# Minibinder design against a Bacillaceae replication protein

The target is a replication protein from Bacillaceae, possibly a single domain of it.

Target sequence: MKYSQEQLTKHFGHPAGFSRTSNTLIRLFTLLESFNSDTAGLYAYLRSCRNTTDPKMQGIVWRSPEYLQAQSGLGRKAFDSRLAVLKKYGLVDTVKSPVVANKDYFVVLDPLSRDEFITRYPDQIDAFFTVVDEINDRTAADRDRR

Starting binder sequence: MSEEEAREELLKEVRFRLFDLKLDEIQAFADANRKYATGDKEAERKYQEAKARYEDYREKYKDLL

Co-folded model of the target and the binder:
Amino acid sequence: MKYSQEQLTKHFGHPAGFSRTSNTLIRLFTLLESFNSDTAGLYAYLRSCRNTTDPKMQGIVWRSPEYLQAQSGLGRKAFDSRLAVLKKYGLVDTVKSPVVANKDYFVVLDPLSRDEFITRYPDQIDAFFTVVDEINDRTAADRDRR
Amino acid sequence: MSEEEAREELLKEVRFRLFDLKLDEIQAFADANRKYATGDKEAERKYQEAKARYEDYREKYKDLL
């Protein structure tokens, strides 16, 4: 049984297409508590699914949570916990449908800019730089012992 | 502009500058470490200067932070 190119594109996107993910998400949000690479991966997946063509549905993911979990490759517990982290840090929200009564959807929000992140989460950046200082101090100490 | 708004704008500036100074220090360390075996005193001096710029700036604004 073969699928049409239209069906394949609907579920998996055009094979020549690609999704972009901000460096702020990949390199800075991962400094936040509980925000690991799986959390960033889930955001990138949901962002690839969000509507960008219908103004009434801007940023909304119309697929069911069950469909999204299945295509994310995460188990139910992992999906729910990573999604909760995305909501905690303002990257995903739940909104009421503008067109279907009593229907809720996920909306995928843009990450903070680098400058916004630095002003919002300075302690997490300082904690990371402390780790870098410790690494560099060990490197210098090892170097000096030789 | 209110006193609180002026304080918040200064804090943003200080945090951006600290971020940049720390990155400069980290890069200068990488350069000094790469050149250590050759005895390059200039690379080590540049590292110590970058480190001092970060520390002095942070001390200057410690009460704000």

All structures and effects described here come from computational models, and none has been checked by experiment.

## Y36R

The first variant replaces binder Y36, a helix 1 residue that rests against target R143 and hydrogen-bonds to target D144. Predicted affinity is essentially unchanged, and the starting design is kept. The binder shifts, and R36 forms a salt bridge with D144. That ion pair may roughly make up for the lost tyrosine contacts.

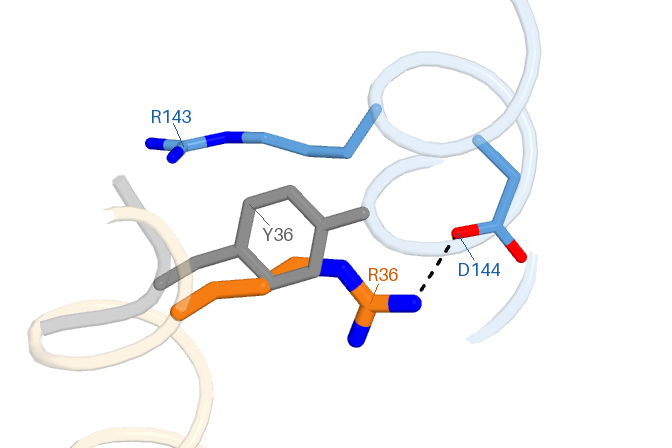
Y36R beside target R143 and D144, with the old side chain in gray, the new one in orange and target residues in blue. Only one of the repeated predictions is pictured each time, with dashes for its possible hydrogen bonds; the discussion ignores those that don't recur across predictions.

## I26L

Binder I26, in helix 1, packs against the hydrophobic target residues F129 and V132. Changing it to leucine is predicted to be harmful, and the model no longer places the binder with confidence. Leucine is as large and about as nonpolar as isoleucine but branches farther from the backbone, so the shape of the side chain probably matters here.

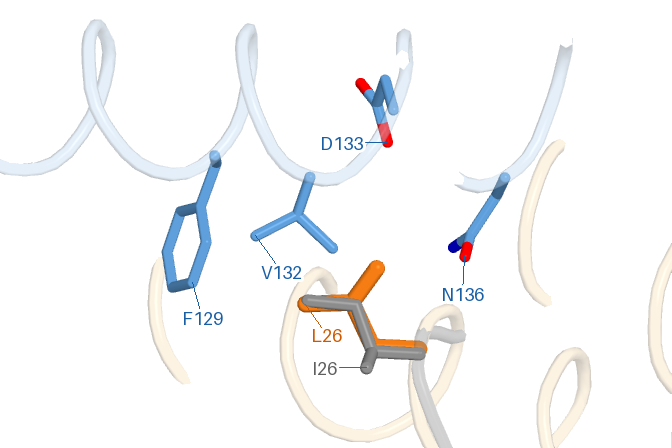
I26L with target F129, V132, D133 and N136.

## R58Y

From helix 2, binder R58 makes a salt bridge to target D126. With tyrosine in its place, predicted affinity stays about level, and the substitution is not adopted. The binder takes a different pose, in which Y58 has no consistent contact with the target. The salt bridge may be dispensable, although the new pose complicates the comparison.

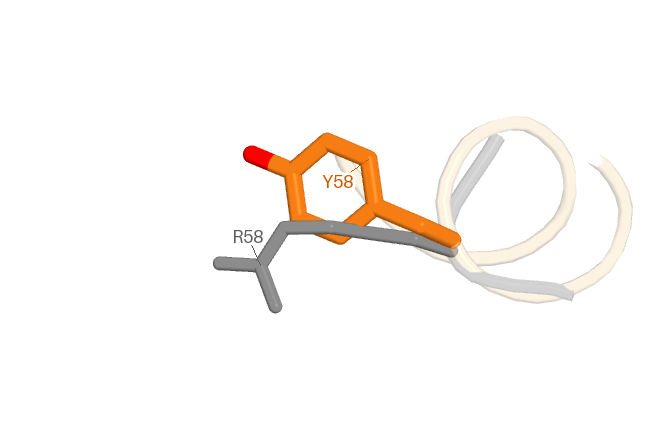
Close-up of R58Y, with the old binder laid onto the new pose.

## R15M

In helix 1, binder R15 hydrogen-bonds to the backbone of target T119 and lies against target P122. The methionine variant underperforms in silico and yields no reliable pose. Methionine keeps a long, flexible chain but has neither a positive charge nor a hydrogen-bond donor, which suggests that arginine's polar end contributes.

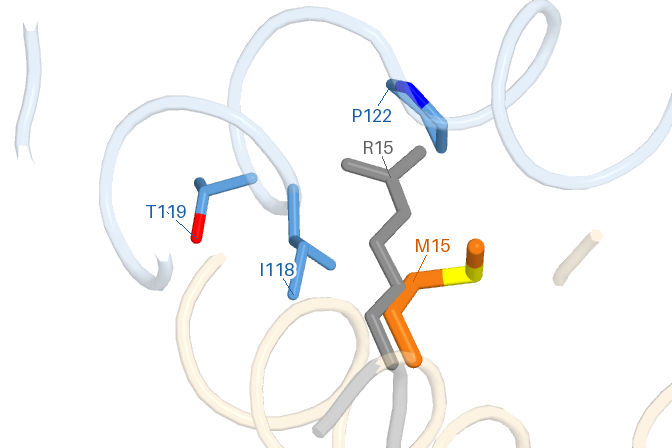
R15M with target I118, T119 and P122.

## F29N

The ring of binder F29, farther along helix 1, covers target N136 and T139. Substituting asparagine is predicted to destabilize the complex, and the binder's placement becomes uncertain. Both target residues are polar, yet a small amide is apparently a poor replacement for a broad ring that can lie across them.

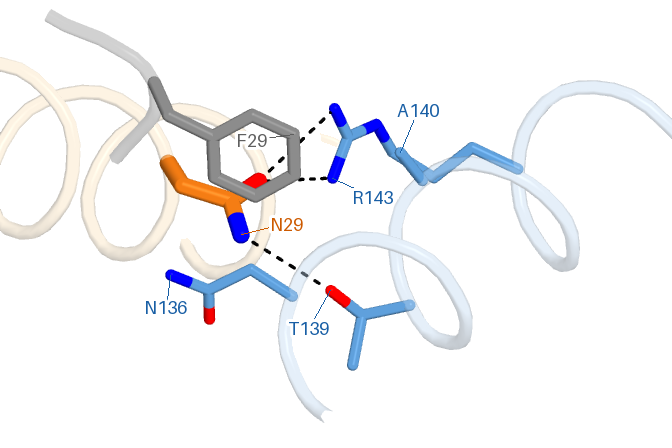
F29N with target N136, T139, A140 and R143.

## R15K

This variant puts lysine at binder position 15, where arginine contacts the target's T119 backbone and P122. The substitution is predicted to be harmless but brings no gain, so R15 stays. The binder docks differently, with K15 only grazing target P98. Retaining the positive charge may help, but lysine does not reproduce arginine's contacts.

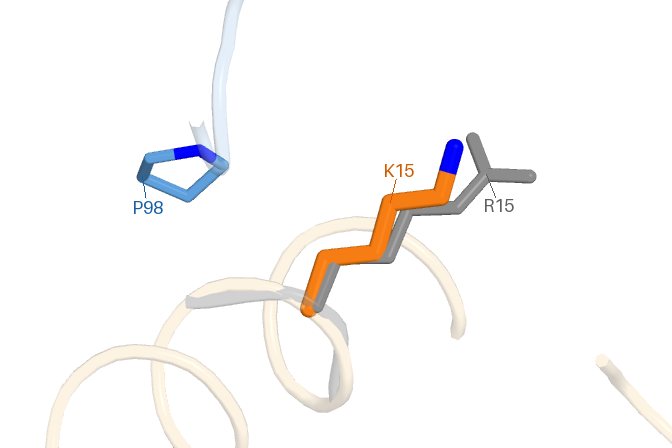
R15K near target P98, with the old binder laid onto the new pose.

## Y36E

Glutamate replaces binder Y36, which contacts target R143 and D144. Predicted affinity falls, and the model cannot settle on a pose. Although glutamate could in principle pair with R143, it also brings a negative charge toward D144. Repulsion there would explain why this position accepts tyrosine or arginine more readily.

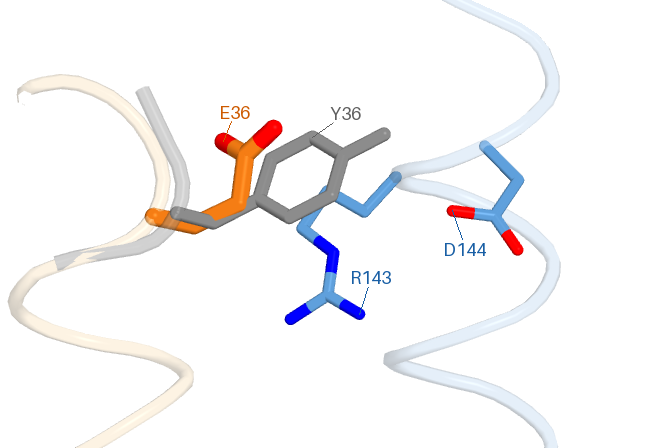
Y36E with target R143 and D144.

## F19I

Binder F19, in helix 1, sits on a hydrophobic patch formed by target I118, I125 and F129. Isoleucine makes little difference to predicted affinity, and phenylalanine is retained. I19 still packs against I118 and F129 but no longer reaches I125. A fairly large aliphatic side chain seems to cover enough of the patch in this design.

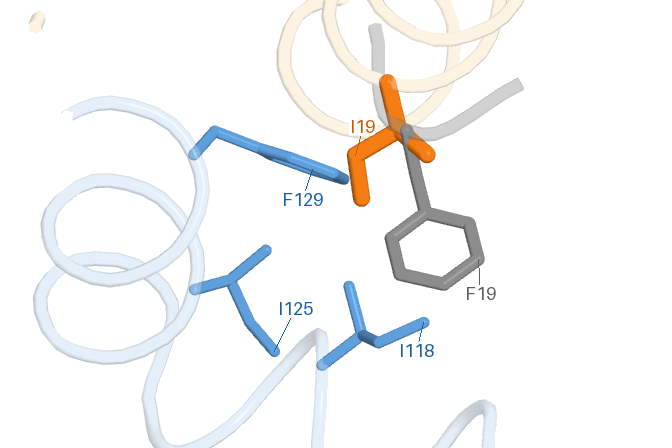
F19I with target I118, I125 and F129.

## R15G

Glycine removes the side chain of binder R15, which touches target P122 and bonds to the backbone of target T119. Predicted affinity is lower, with no dependable pose. Glycine can make neither side-chain contact, and its flexibility may also weaken helix 1.

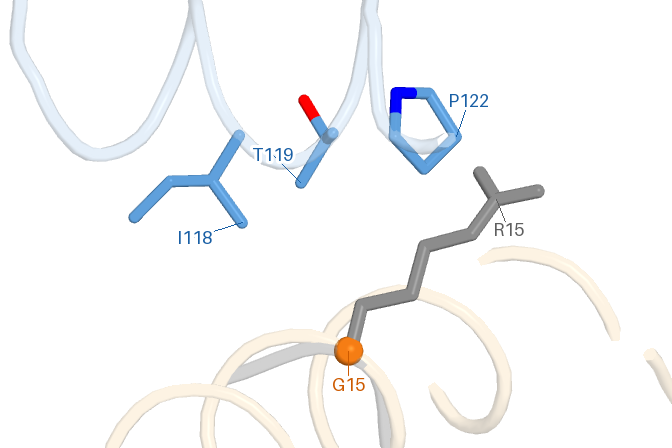
R15G with target I118, T119 and P122, the variant laid onto the earlier design's pose.

## R58I

Isoleucine replaces binder R58, the salt-bridge partner of target D126. The variant performs about as well as the starting design in silico and is not carried forward. As with tyrosine, the pose changes and the new residue makes no lasting target contact. Together, these variants suggest that predicted affinity depends little on this salt bridge.

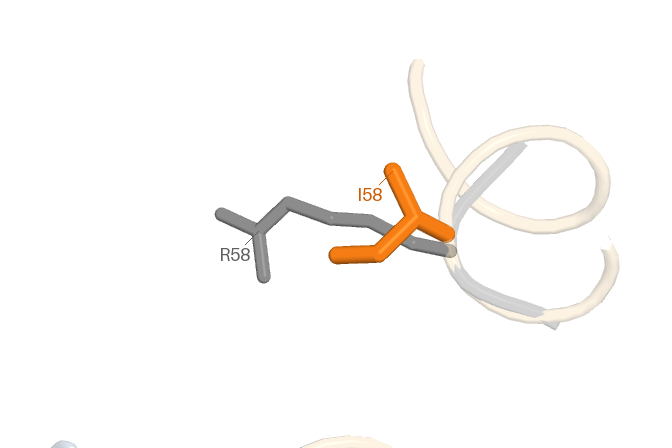
Close-up of R58I, with the old binder laid onto the new pose.

## Q27N

Binder Q27 lies in helix 1 and has no persistent contact with the target. Asparagine shortens its side chain by one methylene group. Predicted affinity rises sharply, making Q27N the best design so far and the basis for the next variant. N27 makes no persistent target contact either, so its own contacts do not explain the gain. An indirect effect on how helix 1 sits is possible.

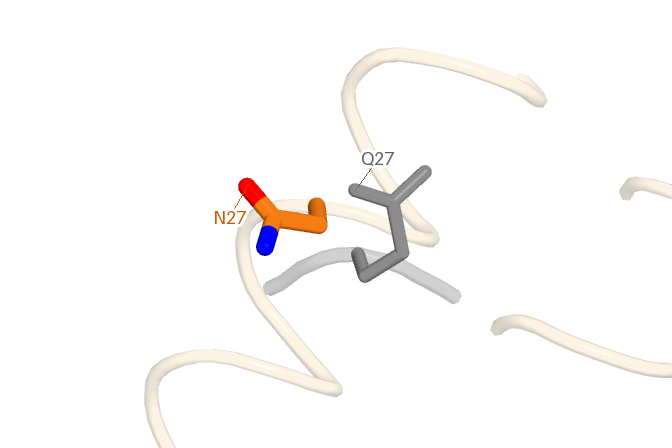
Close-up of Q27N in the binder.

## N33I

In the Q27N design, binder N33 on helix 1 hydrogen-bonds to target R143. Isoleucine here is predicted to be strongly harmful. I33 packs against target T139 instead, and binder E44 forms a salt bridge with R143. Binder R15 and F16 gain contacts with target T119, while binder F19 and D20 lose their packing and salt bridge, respectively, with target R114. The new contacts apparently cannot offset the loss of the R143 hydrogen bond and the hold on R114.

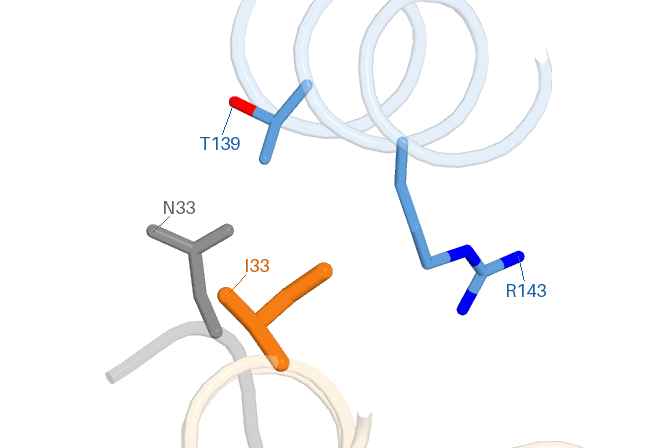
N33I with target T139 and R143.

## E44H

Binder E44, in helix 2, only brushes target R143. With histidine at this position, predicted affinity is much lower. H44 has no stable target contact, and the distant salt bridge between binder D20 and target R114 disappears. A negative charge near R143 may matter more than the light contact implies, though the local change does not readily explain the distant one.

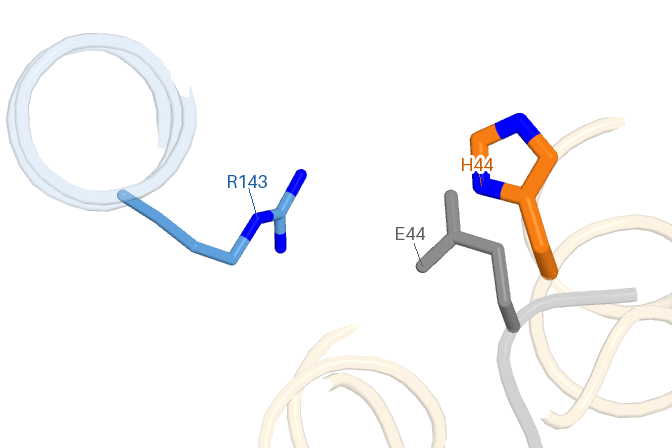
E44H with target R143.

## F16I

In the best design so far, binder F16 on helix 1 packs against target D115 and I118. Replacing it with isoleucine is predicted to stabilize the complex, and Q27N/F16I becomes the design carried forward. I16 keeps the contact with D115 and trades I118 for target T119. A compact, branched side chain may fit this partly polar stretch of target helix better than an aromatic ring.

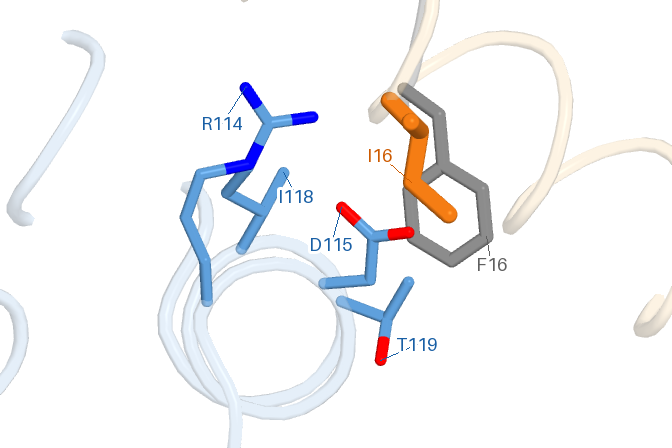
F16I with target R114, D115, I118 and T119.

## K22I

Binder K22, in helix 1, lays its chain against target F129 and forms a salt bridge with target D133. The isoleucine variant underperforms Q27N/F16I by a wide margin in silico.

The pose shifts, and I22 packs against target F128, F129 and V132. Binder R15 gains a salt bridge with target D126, and both R15 and binder L18 now touch F129. Meanwhile, binder F19 and L23 lose F129, and binder I16 loses target T119. Lysine probably helps hold the helix in register by pairing with D133, which a purely hydrophobic residue cannot do.

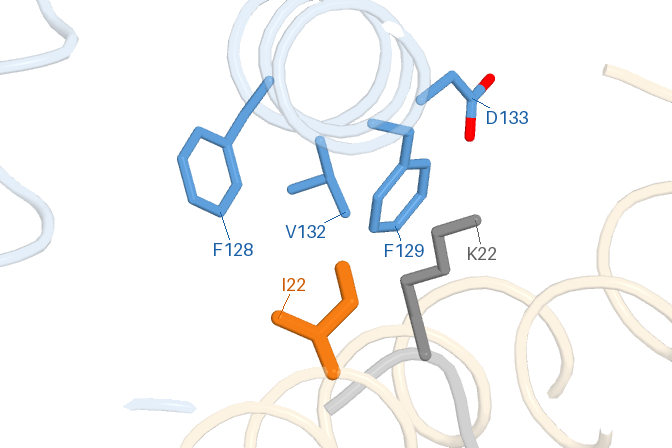
K22I with target F128, F129, V132 and D133.

## F29W

In the best design so far, binder F29 lies across target N136, T139 and A140. Enlarging it to tryptophan leaves predicted affinity about where it was, so F29 stays. W29 keeps N136 and T139 but loses A140. Taken with F29N, this suggests that the site favors an aromatic face and gains nothing from a larger one.

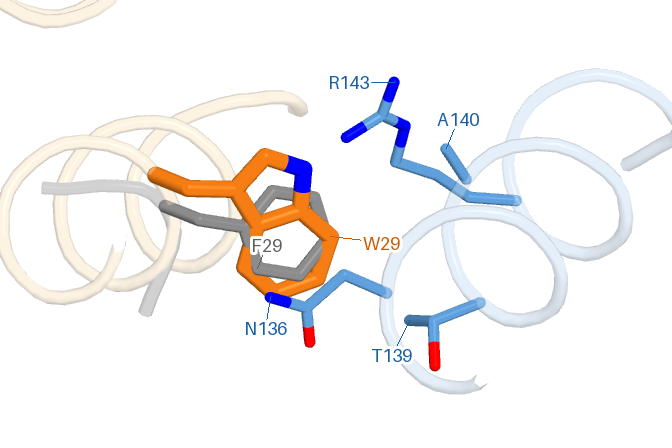
F29W with target N136, T139, A140 and R143.

## I26P

Proline replaces binder I26, which packs against target F129 and V132. Predicted affinity falls steeply. P26 touches only V132, and binder F19 loses a contact with target L28. Proline lacks the backbone NH needed for helical hydrogen bonding, so it probably distorts helix 1 as well as leaving F129 less covered.

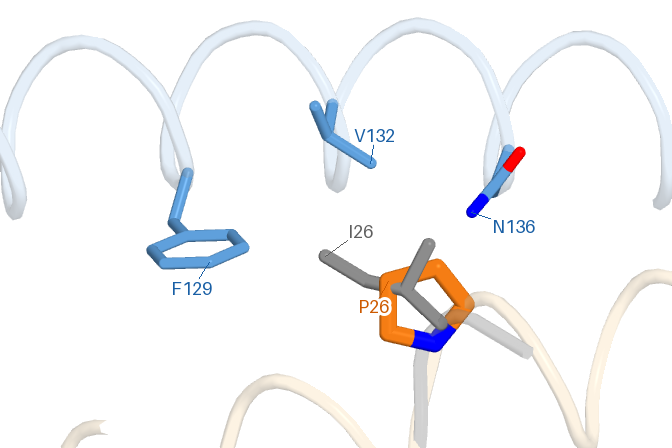
I26P with target F129, V132 and N136.

## F19V

In Q27N/F16I, binder F19 reaches target L28, R114, I118, I125 and F129. Valine at this position is predicted to be harmful. V19 retains only I118 and F129, the same partners that isoleucine kept without a predicted penalty in the starting design. Valine's smaller size may account for the difference, or the ring may matter more now that it also reaches L28 and R114.

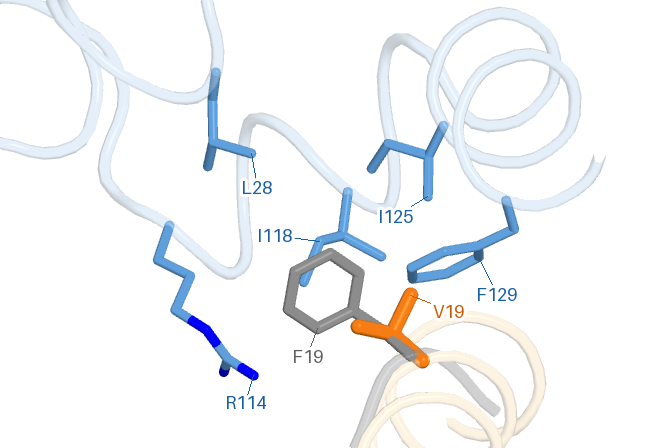
F19V with target L28, R114, I118, I125 and F129.

## R15V

In the best design so far, binder R15 rests against target P122 without its earlier hydrogen bond to target T119. Changing it to valine is predicted to destabilize the complex considerably. V15 packs against target I118 and P122, but binder F19 loses target L28 and R114, and the salt bridge from binder D20 to R114 breaks. As with methionine and glycine, the loss of a long, positively charged side chain may unsettle this end of the interface.

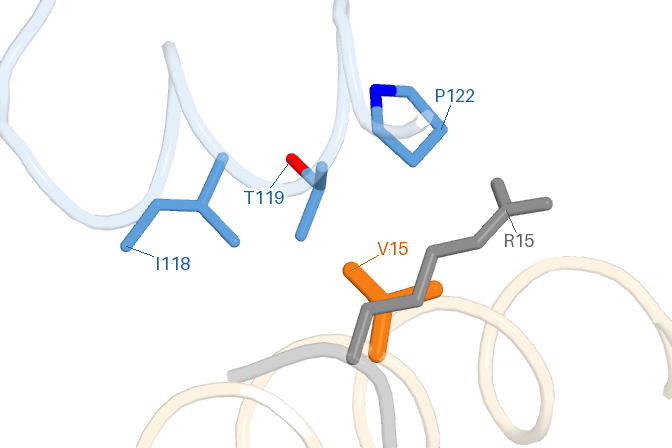
R15V with target I118, T119 and P122.

## Final design

The best design overall is Q27N/F16I. Its predicted affinity is much higher than that of the starting design, and its interface is modelled with confidence.

Final binder sequence: MSEEEAREELLKEVRIRLFDLKLDEINAFADANRKYATGDKEAERKYQEAKARYEDYREKYKDLL

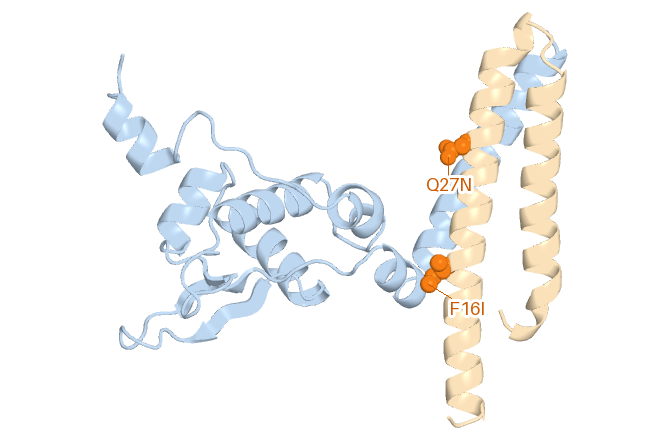
The whole final complex, with the target in pale blue, the binder in pale orange and the side chains that differ from the start as orange spheres.

## What the predictions favor for this target

The predictions favor a long binder helix laid along the helical target surface from R114 to R143. Binder F19, L23 and I26 form its hydrophobic center around target F129. Position 19 does best with a large nonpolar side chain, and position 26 prefers isoleucine to leucine or proline. On either side, isoleucine at binder position 16 suits target D115 and T119, and an aromatic ring at position 29 suits target N136 and T139.

Polar residues appear to keep this helix in place. The models favor lysine at binder position 22 for target D133, asparagine at 33 for target R143, glutamate at 44 near R143, and a long, positively charged residue at 15. The salt bridge between binder D20 and target R114 is missing from several much poorer variants, although D20 itself is not varied. Asparagine at binder position 27 is strongly favored for reasons that remain unclear, whereas position 58 is permissive in the starting design.

On these predictions, the changes to avoid in the binder are hydrophobic replacements at 15, 22 or 33, small side chains at 15, 19 or 29, proline within the contact helix, histidine at 44, and a negative charge at 36 beside target D144.